Minibinder variants against damage-inducible protein DinB

The target was damage-inducible protein DinB from Bacillales.

Target sequence: MNKKTGPDQNGGMLMSSQVIQLYEYHVWANKTVFEHLRKLPEEVWNKEITSVFPSVCQLMSHIYAMDTMWLSVMRERPFNEARELLMRLLEESKTESLEGVEKRFIETENKYRDFLNTCDFEKTIPLAHPVYGSVSTPLSGLVQHVVNHGTYHRGNLTAMLHQLGHSGVPTDYVFYLYTV

Starting binder: GITRRGNIVELEFDTLQEARDFQEVVRKFAKRHRLDDGRPMVKSTRIIPRRGPDGKIKYVLQITFNQDLDKFSEKEENTLKDFLFYYKMRGKLQ

A model of the two together, with the target as the first chain:
Amino acid sequence: MNKKTGPDQNGGMLMSSQVIQLYEYHVWANKTVFEHLRKLPEEVWNKEITSVFPSVCQLMSHIYAMDTMWLSVMRERPFNEARELLMRLLEESKTESLEGVEKRFIETENKYRDFLNTCDFEKTIPLAHPVYGSVSTPLSGLVQHVVNHGTYHRGNLTAMLHQLGHSGVPTDYVFYLYTV
Amino acid sequence: GITRRGNIVELEFDTLQEARDFQEVVRKFAKRHRLDDGRPMVKSTRIIPRRGPDGKIKYVLQITFNQDLDKFSEKEENTLKDFLFYYKMRGKLQ
């Protein structure tokens, strides 16, 4: 019984380290977005547009609220509690300043770090969808979903910023690799 | 919007195609869910064009249930709430 996977045996990365690195990419990408948004005119944050979300504020609020709801699911809270949490967070954050929403991101990220450092990534989490039925996935699969979902919506953000007359900011995973 | 009245839930859409697409979603929901007494939860659906207070045409997907909504058990109510949550978030959960 001497087999362990990861950097302390053969210089490879542990499965848990790979999942945590993926989540840290998500944190870096969101931070990079907020750094960019702070450089833009203040009115951009709430400017109403015809798009997948009515404003940059509401798009960012959605990412935050979904991240927080998924953490509740990862912690095995009942789905109805996770649903009510999401609706409350969306309502509270949709009218907040850029700084207020960024603070909410940081608070959720701290909770994620505390949880991910002690969780079992292979623990199976049952999901029940009223339309698509039931599926089970390891906890690492939900982390993957959170990161993929954030990446999906940062693409939407870039399109929305372009519509508003501003450039997006690069948040491709490869750019994160240059920072580690 | 969502309205709940008697045994009917109405869901609004901006376009006919969106309403038709969501009607298929209701069909999937209907296959998975029964009332506590074993009857299918959903009885029927139809799409109704309706002029709103702003003068614009909306398309209402009308879902008829096999039981009055106020008589749903806690389990049946939670099932409906989960489904209506999916409707509310349909463009945002992508």
């Amino acid at each position: 019984m001497n087999k362990k996977t990861g950097p302390d045996q053969n210089g490879g990365m542990l499965m848990s380290s790979q999942v945590i690195q993926l989540y840290e990419y998500h944190v870096w990408a969101n931070k990079t977005v907020f750094e960019h948004l702070r450089k833009l005119p203040e009115e951009v944050w709430n400017k109403e547009i015809t798009s997948v979300f009515p404003s940059v504020c509401q798009l960012m609020s959605h990412i935050y609220a979904m991240d927080t709801m998924w953490l509740s699911v990862m912690r095995e809270r009942p789905f109805n509690e996770a649903r009510e949490l999401l609706m409350r967070l969306l309502e509270e954050s949709k009218t907040e300043s850029l700084e207020g929403v960024e603070k909410r991101f940081i608070e959720t990220e701290n909770k994620y770090r505390d949880f991910l450092n002690t969780c079992d990534f292979e623990k199976t989490i049952p999901l029940a969808h009223p339309v698509y039925g039931s599926v089970s996935t390891p906890l690492s699969g939900l982390v993957q979903h959170v990161v993929n979902h954030g990446t999906y919506h940062r693409g939407n953000l870039t399109a929305m910023l372009h519509q508003l007359g501003h450039s997006g900011v690069p948040t491709d995973y490869v750019f994160y690799l240059y920072t580690v | 919007g969502i309205t709940r009245r008697g045994n009917i839930v109405e869901l609004e859409f901006d376009t006919l195609q969106e309403a038709r697409d969501f009607q298929e979603v209701v069909r999937k929901f209907a296959k998975r869910h029964r009332l506590d007494d074993g009857r299918p939860m959903v009885k029927s659906t139809r799409i109704i064009p309706r002029r709103g207070p702003d003068g614009k045409i909306k398309y209402v997907l009308q879902i008829t249930f096999n039981q009055d909504l106020d008589k749903f058990s806690e389990k049946e109510e939670n099932t409906l709430k989960d489904f209506l949550f999916y409707y509310k978030m349909r463009g945002k959960l992508q």

All structures and changes in binding described here were predicted by computation, and none was measured.

The first binder mutant, p.Lys92Thr, was predicted to be neutral, so the starting design stayed the running best. Both residues at this loop position lay against target Phe53, but the backbone hydrogen bonds to target His62 and His153 were lost, as was the contact of binder Gln94 with target Tyr152. Those interactions apparently mattered little in this background.

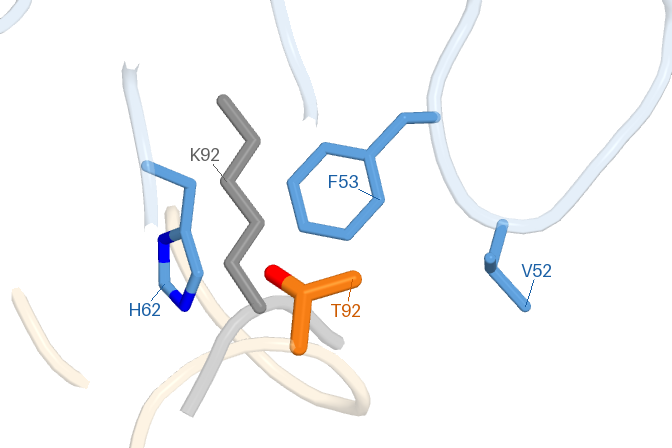
Binder p.Lys92Thr, with the old side chain gray, the new one orange, and target Val52, Phe53 and His62 blue. The close-ups each come from a single predicted structure, whose polar contacts are dashed; a bond that most other predictions lack is treated as absent in the text.

With p.Asp82Trp, predicted affinity was lower. Asp82, in the binder's second helix, had rested against target Phe79 and Pro130 and formed a salt bridge with target Arg83. The mutant could not be placed reliably, so it is only an inference that a bulky indole did not suit this partly polar site.

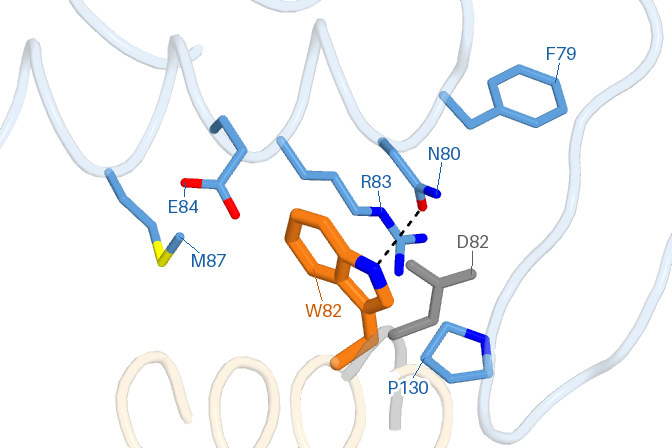
Binder p.Asp82Trp among target Phe79, Arg83, Pro130 and their neighbors.

The combination p.His33Trp/p.Lys92Leu/p.Gln94Trp was predicted to be deleterious. In the binder's loops, His33 had hydrogen-bonded to the backbone of target Pro130, Lys92 had engaged target Phe53, His62 and His153, and Gln94 had touched target Tyr152. No dependable model of the new complex emerged, and no single replacement could be blamed.

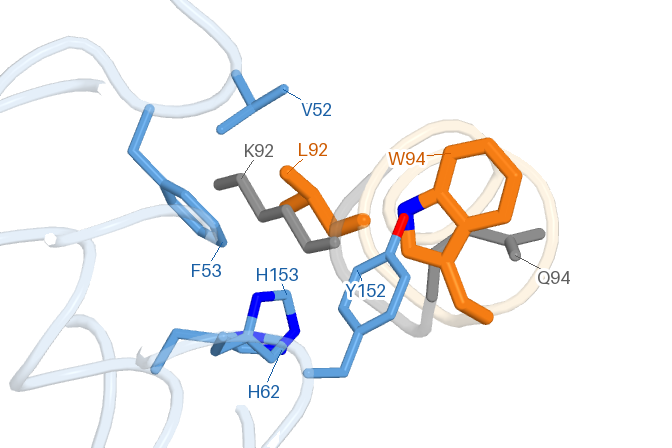
Binder p.Lys92Leu and p.Gln94Trp with target Phe53, His62, Tyr152 and His153.

The p.Phe85Ile replacement was expected to reduce affinity. From the second helix, the binder's phenyl ring had covered target Arg83, Leu86 and Met87. The mutant's binding mode was uncertain, but a shorter, beta-branched side chain would plausibly cover less of that patch.

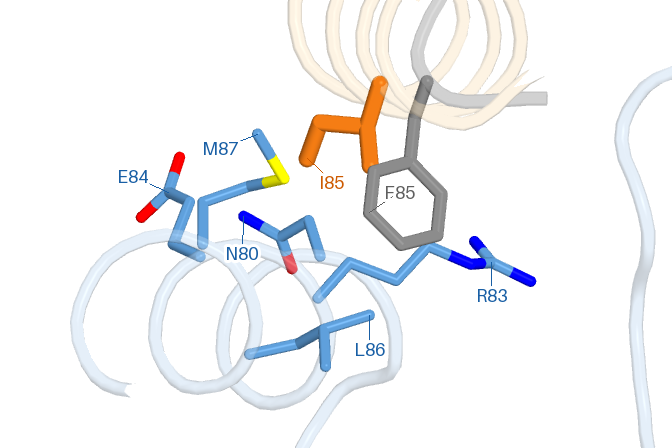
Binder p.Phe85Ile facing target Arg83, Leu86 and Met87.

One residue along, p.Tyr86Phe left predicted affinity about the same. The ring still met target His129, Val131 and Tyr132, but without its hydroxyl it could not hydrogen-bond to Tyr132. The binder's tail also lost contacts with target His62, Met66 and Tyr152. The hydroxyl seemed dispensable.

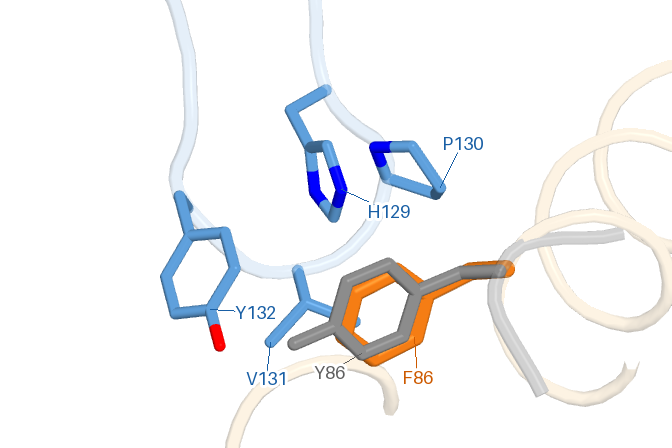
Binder p.Tyr86Phe against target His129, Pro130, Val131 and Tyr132.

For p.Lys81Arg, predicted affinity was lower. Lys81, also in the binder's second helix, had only grazed target Arg83, and the mutant gave no trustworthy complex. Both side chains carry a positive charge, and the contacts offered no clear explanation.

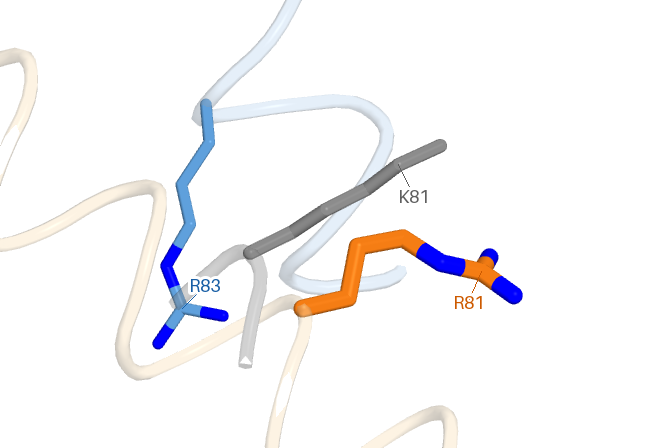
Binder p.Lys81Arg beside target Arg83.

In the binder's first helix, p.Val25Asp was expected to enhance affinity greatly, and this mutant became the running best. Aspartate lay against target Val131 as valine had, while binder Phe83 gained a contact with target Pro130. The short, charged side chain may have shifted how the helices settled around this target loop, though the contacts did not explain so large a gain.

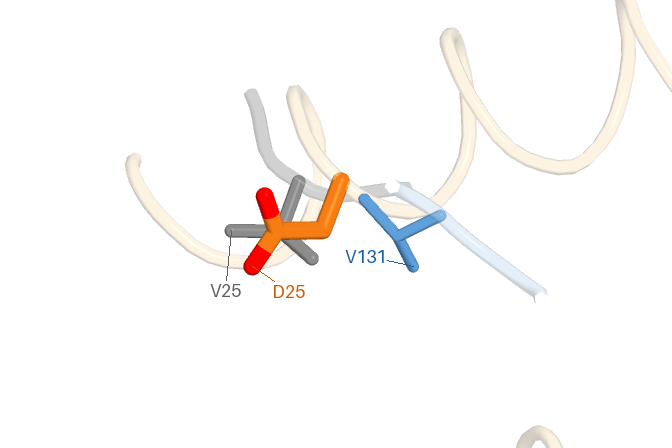
Binder p.Val25Asp next to target Val131.

On that background, p.Phe85Tyr was predicted to be deleterious. Tyrosine reached the same target residues as phenylalanine, namely Arg83, Leu86 and Met87. Its hydroxyl found no hydrogen-bond partner on the target, so the likely cost was stripping water from a polar group at a mostly hydrophobic patch.

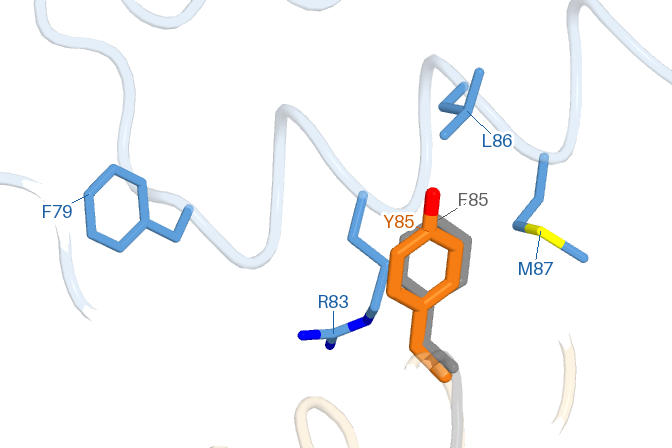
Binder p.Phe85Tyr with target Phe79, Arg83, Leu86 and Met87.

With p.Lys28Glu/p.Phe85Tyr/p.Gln94Ile, the modelled interface deteriorated. Binder residue 28 stayed on target Val131 and residue 85 kept its partners, while residue 94 left target Tyr152 for Met66 and made backbone hydrogen bonds to target Trp70 and His145. Elsewhere, binder Asp82, Met89 and Lys92 lost their links to target Pro130, Leu90 and His62, respectively. Tyr85 had been unfavorable alone and may have accounted for the decline, leaving the other two replacements unresolved.

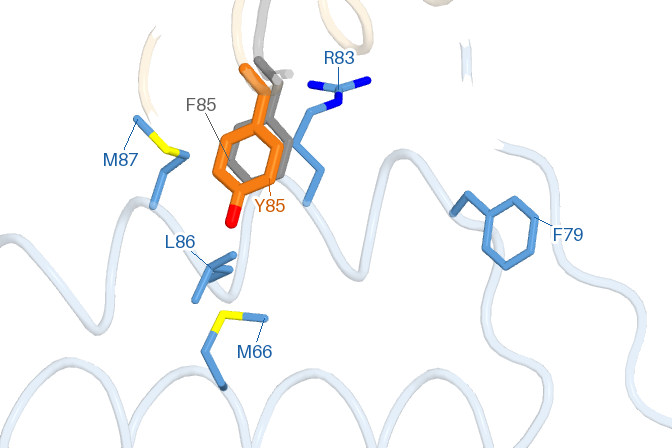
The p.Phe85Tyr replacement of the triple mutant, with target Met66, Phe79, Arg83, Leu86 and Met87.

The p.Phe29Gly mutant had a far lower predicted affinity. Phe29 had pressed on target Pro130 from the binder's first helix, whereas glycine scarcely reached Pro130 or Val131, and binder Tyr86 lost its packing against target Tyr132. Removing the ring probably left a cavity, and glycine may also have loosened the helix.

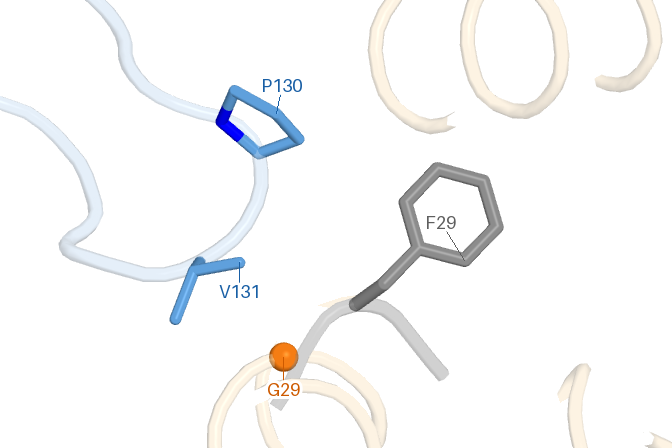
Binder p.Phe29Gly opposite target Pro130 and Val131.

Back at position 25, p.Asp25Met was expected to reduce affinity sharply. Aspartate had sat against target Val131, but no reliable placement was found for the methionine mutant. Together with the earlier valine, this suggested a preference for a short polar or acidic side chain over a hydrophobic one, despite the nonpolar partner.

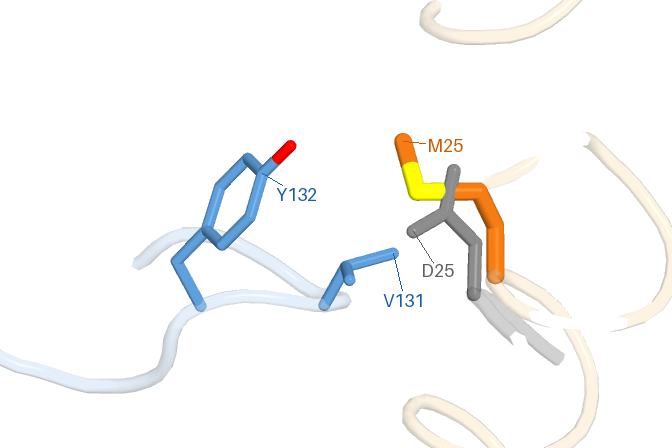
Binder p.Asp25Met near target Val131 and Tyr132.

The combination p.Lys81Leu/p.Phe83Leu/p.Gln94Met was predicted to be beneficial, and all three replacements joined Asp25 in the running best. Leu81 only brushed target Arg83, as lysine had, but without the like charge. Leu83 touched target Pro130 and Val131 more lightly than phenylalanine had. Met94 exchanged target Tyr152 for Met66, a suitable hydrophobic partner, and its backbone hydrogen-bonded to target Trp70 and His145. Less repulsion or a better anchored tail could have helped, but no replacement was isolated.

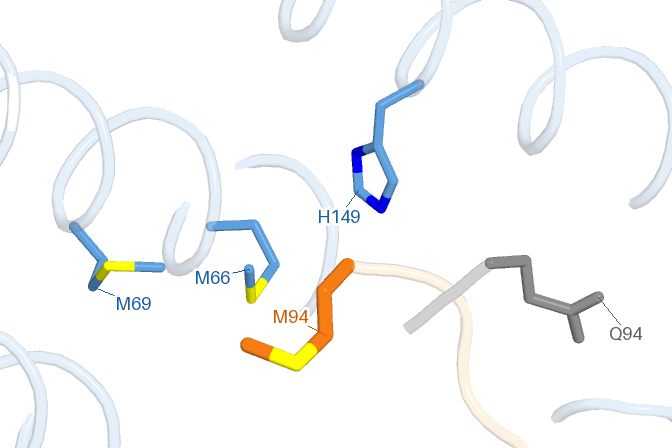
Binder p.Gln94Met with target Met66, Met69 and His149, the old binder laid onto the new pose.

With p.Arg32Val/p.Asp82Gln/p.Met94Val, the modelled interface deteriorated markedly. Arg32, in the binder's first helix, had hydrogen-bonded to the backbone of target Val131 and Tyr132 and rested on Gly133, whereas valine made no lasting contact. Gln82 kept target Phe79 and Pro130 but lost the salt bridge to Arg83. Val94 retained the bond to target His145, gave up Met66 and Trp70, and leaned on Tyr152. A new hydrogen bond from binder Asn78 to target Asn80 evidently did not compensate, and the loss could not be assigned to one replacement.

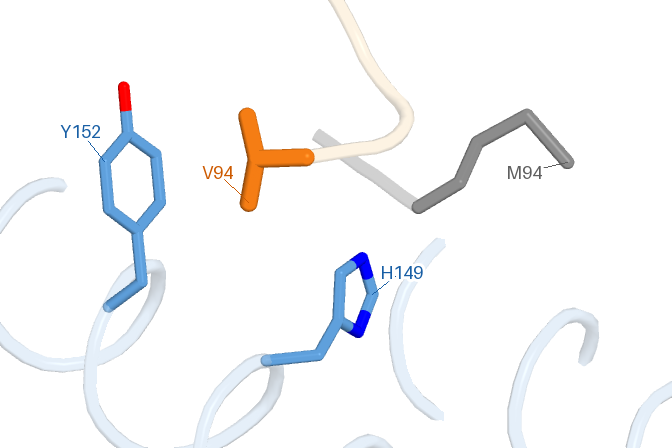
Binder p.Met94Val with target His149 and Tyr152, the old binder laid onto the new pose.

For p.Lys28Phe, predicted affinity was lower. The lysine, in the binder's first helix, had lain along target Val131, which phenylalanine hardly touched, and binder Met89 lost contact with target Leu90. A flexible chain perhaps followed the edge of this loop better than a rigid ring.

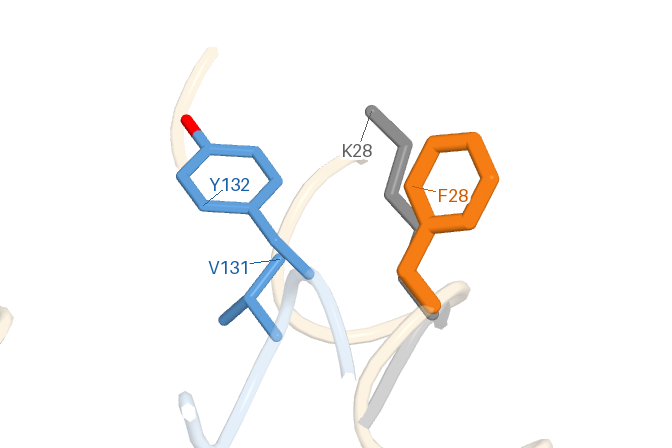
Binder p.Lys28Phe beside target Val131 and Tyr132.

The p.Asp82Asn replacement was predicted to be neutral and was not kept. Asparagine stayed against target Phe79 and Pro130 and traded the salt bridge to target Arg83 for a hydrogen bond. Binder Asn78 also bonded to that arginine, while binder Met89 left target Leu90. Small size and hydrogen bonding seemed to matter more here than charge.

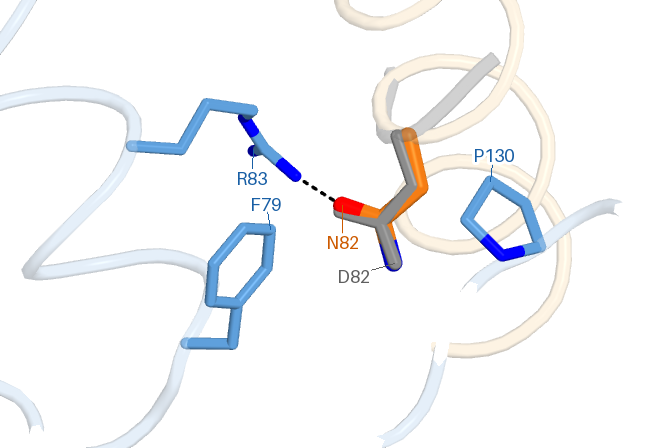
Binder p.Asp82Asn with target Phe79, Arg83 and Pro130.

In the binder's tail, p.Leu93Gly improved the modelled interface and was carried into the running best. Leu93 had by then lain against target Tyr152, with backbone hydrogen bonds to target His62 and His149, and glycine kept only the bond to His62. Binder Met89 also left target Leu90. However, the backbone of binder Lys92 gained a hydrogen bond to target His153, and binder Asn78 gained one to target Arg83. Glycine's backbone freedom may have let the tail settle with less strain.

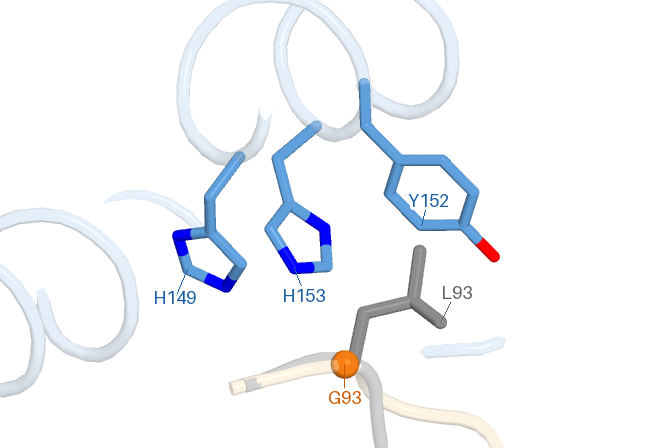
Binder p.Leu93Gly near target His149, Tyr152 and His153.

With p.Asn78Glu, predicted affinity was essentially unchanged, so asparagine stayed. At this second-helix position, the hydrogen bond to target Arg83 became a salt bridge, and glutamate also touched target Asn80. Its charge came close to target Glu84, however, and that repulsion may have offset the attraction.

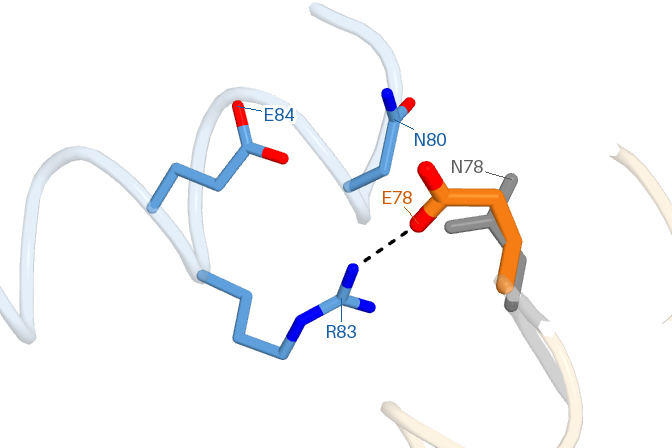
Binder p.Asn78Glu among target Asn80, Arg83 and Glu84.

The best design overall carried p.Val25Asp/p.Lys81Leu/p.Phe83Leu/p.Leu93Gly/p.Gln94Met. Its predicted affinity was far higher than that of the starting binder, and its interface was modelled with confidence.

Final binder: GITRRGNIVELEFDTLQEARDFQEDVRKFAKRHRLDDGRPMVKSTRIIPRRGPDGKIKYVLQITFNQDLDKFSEKEENTLLDLLFYYKMRGKGM

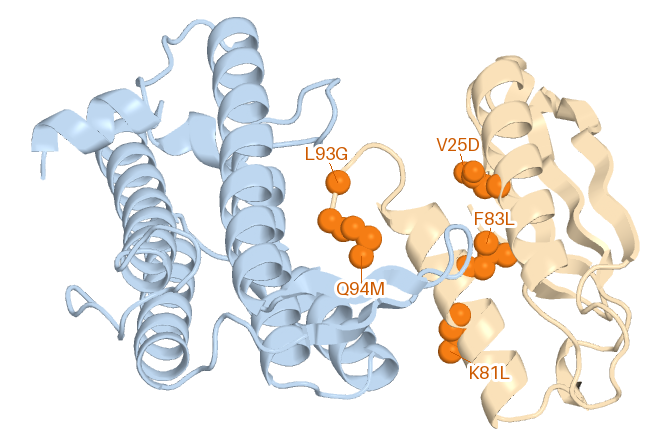
The final complex, with the target pale blue, the binder pale orange, and side chains that differ from the start as orange spheres.

The predictions favored a binder that surrounded the target's Pro130 to Tyr132 loop. On the binder, that meant aspartate at 25, flexible lysine at 28 and a phenyl ring at 29, with either tyrosine or phenylalanine at 86. Binder Arg32 and His33 supplied hydrogen bonds to the loop's backbone, though neither was tested alone. Against the target helix around Arg83, the models preferred phenylalanine at binder position 85 and a short hydrogen-bonding residue at 82, while an extra salt bridge from 78 added nothing evident. The tail did best with glycine at 93 and methionine at 94, although the methionine was assessed only together with Leu81 and Leu83. The predictions argued against valine or methionine at 25, phenylalanine at 28, glycine at 29, arginine at 81, tryptophan at 82, and isoleucine or tyrosine at 85.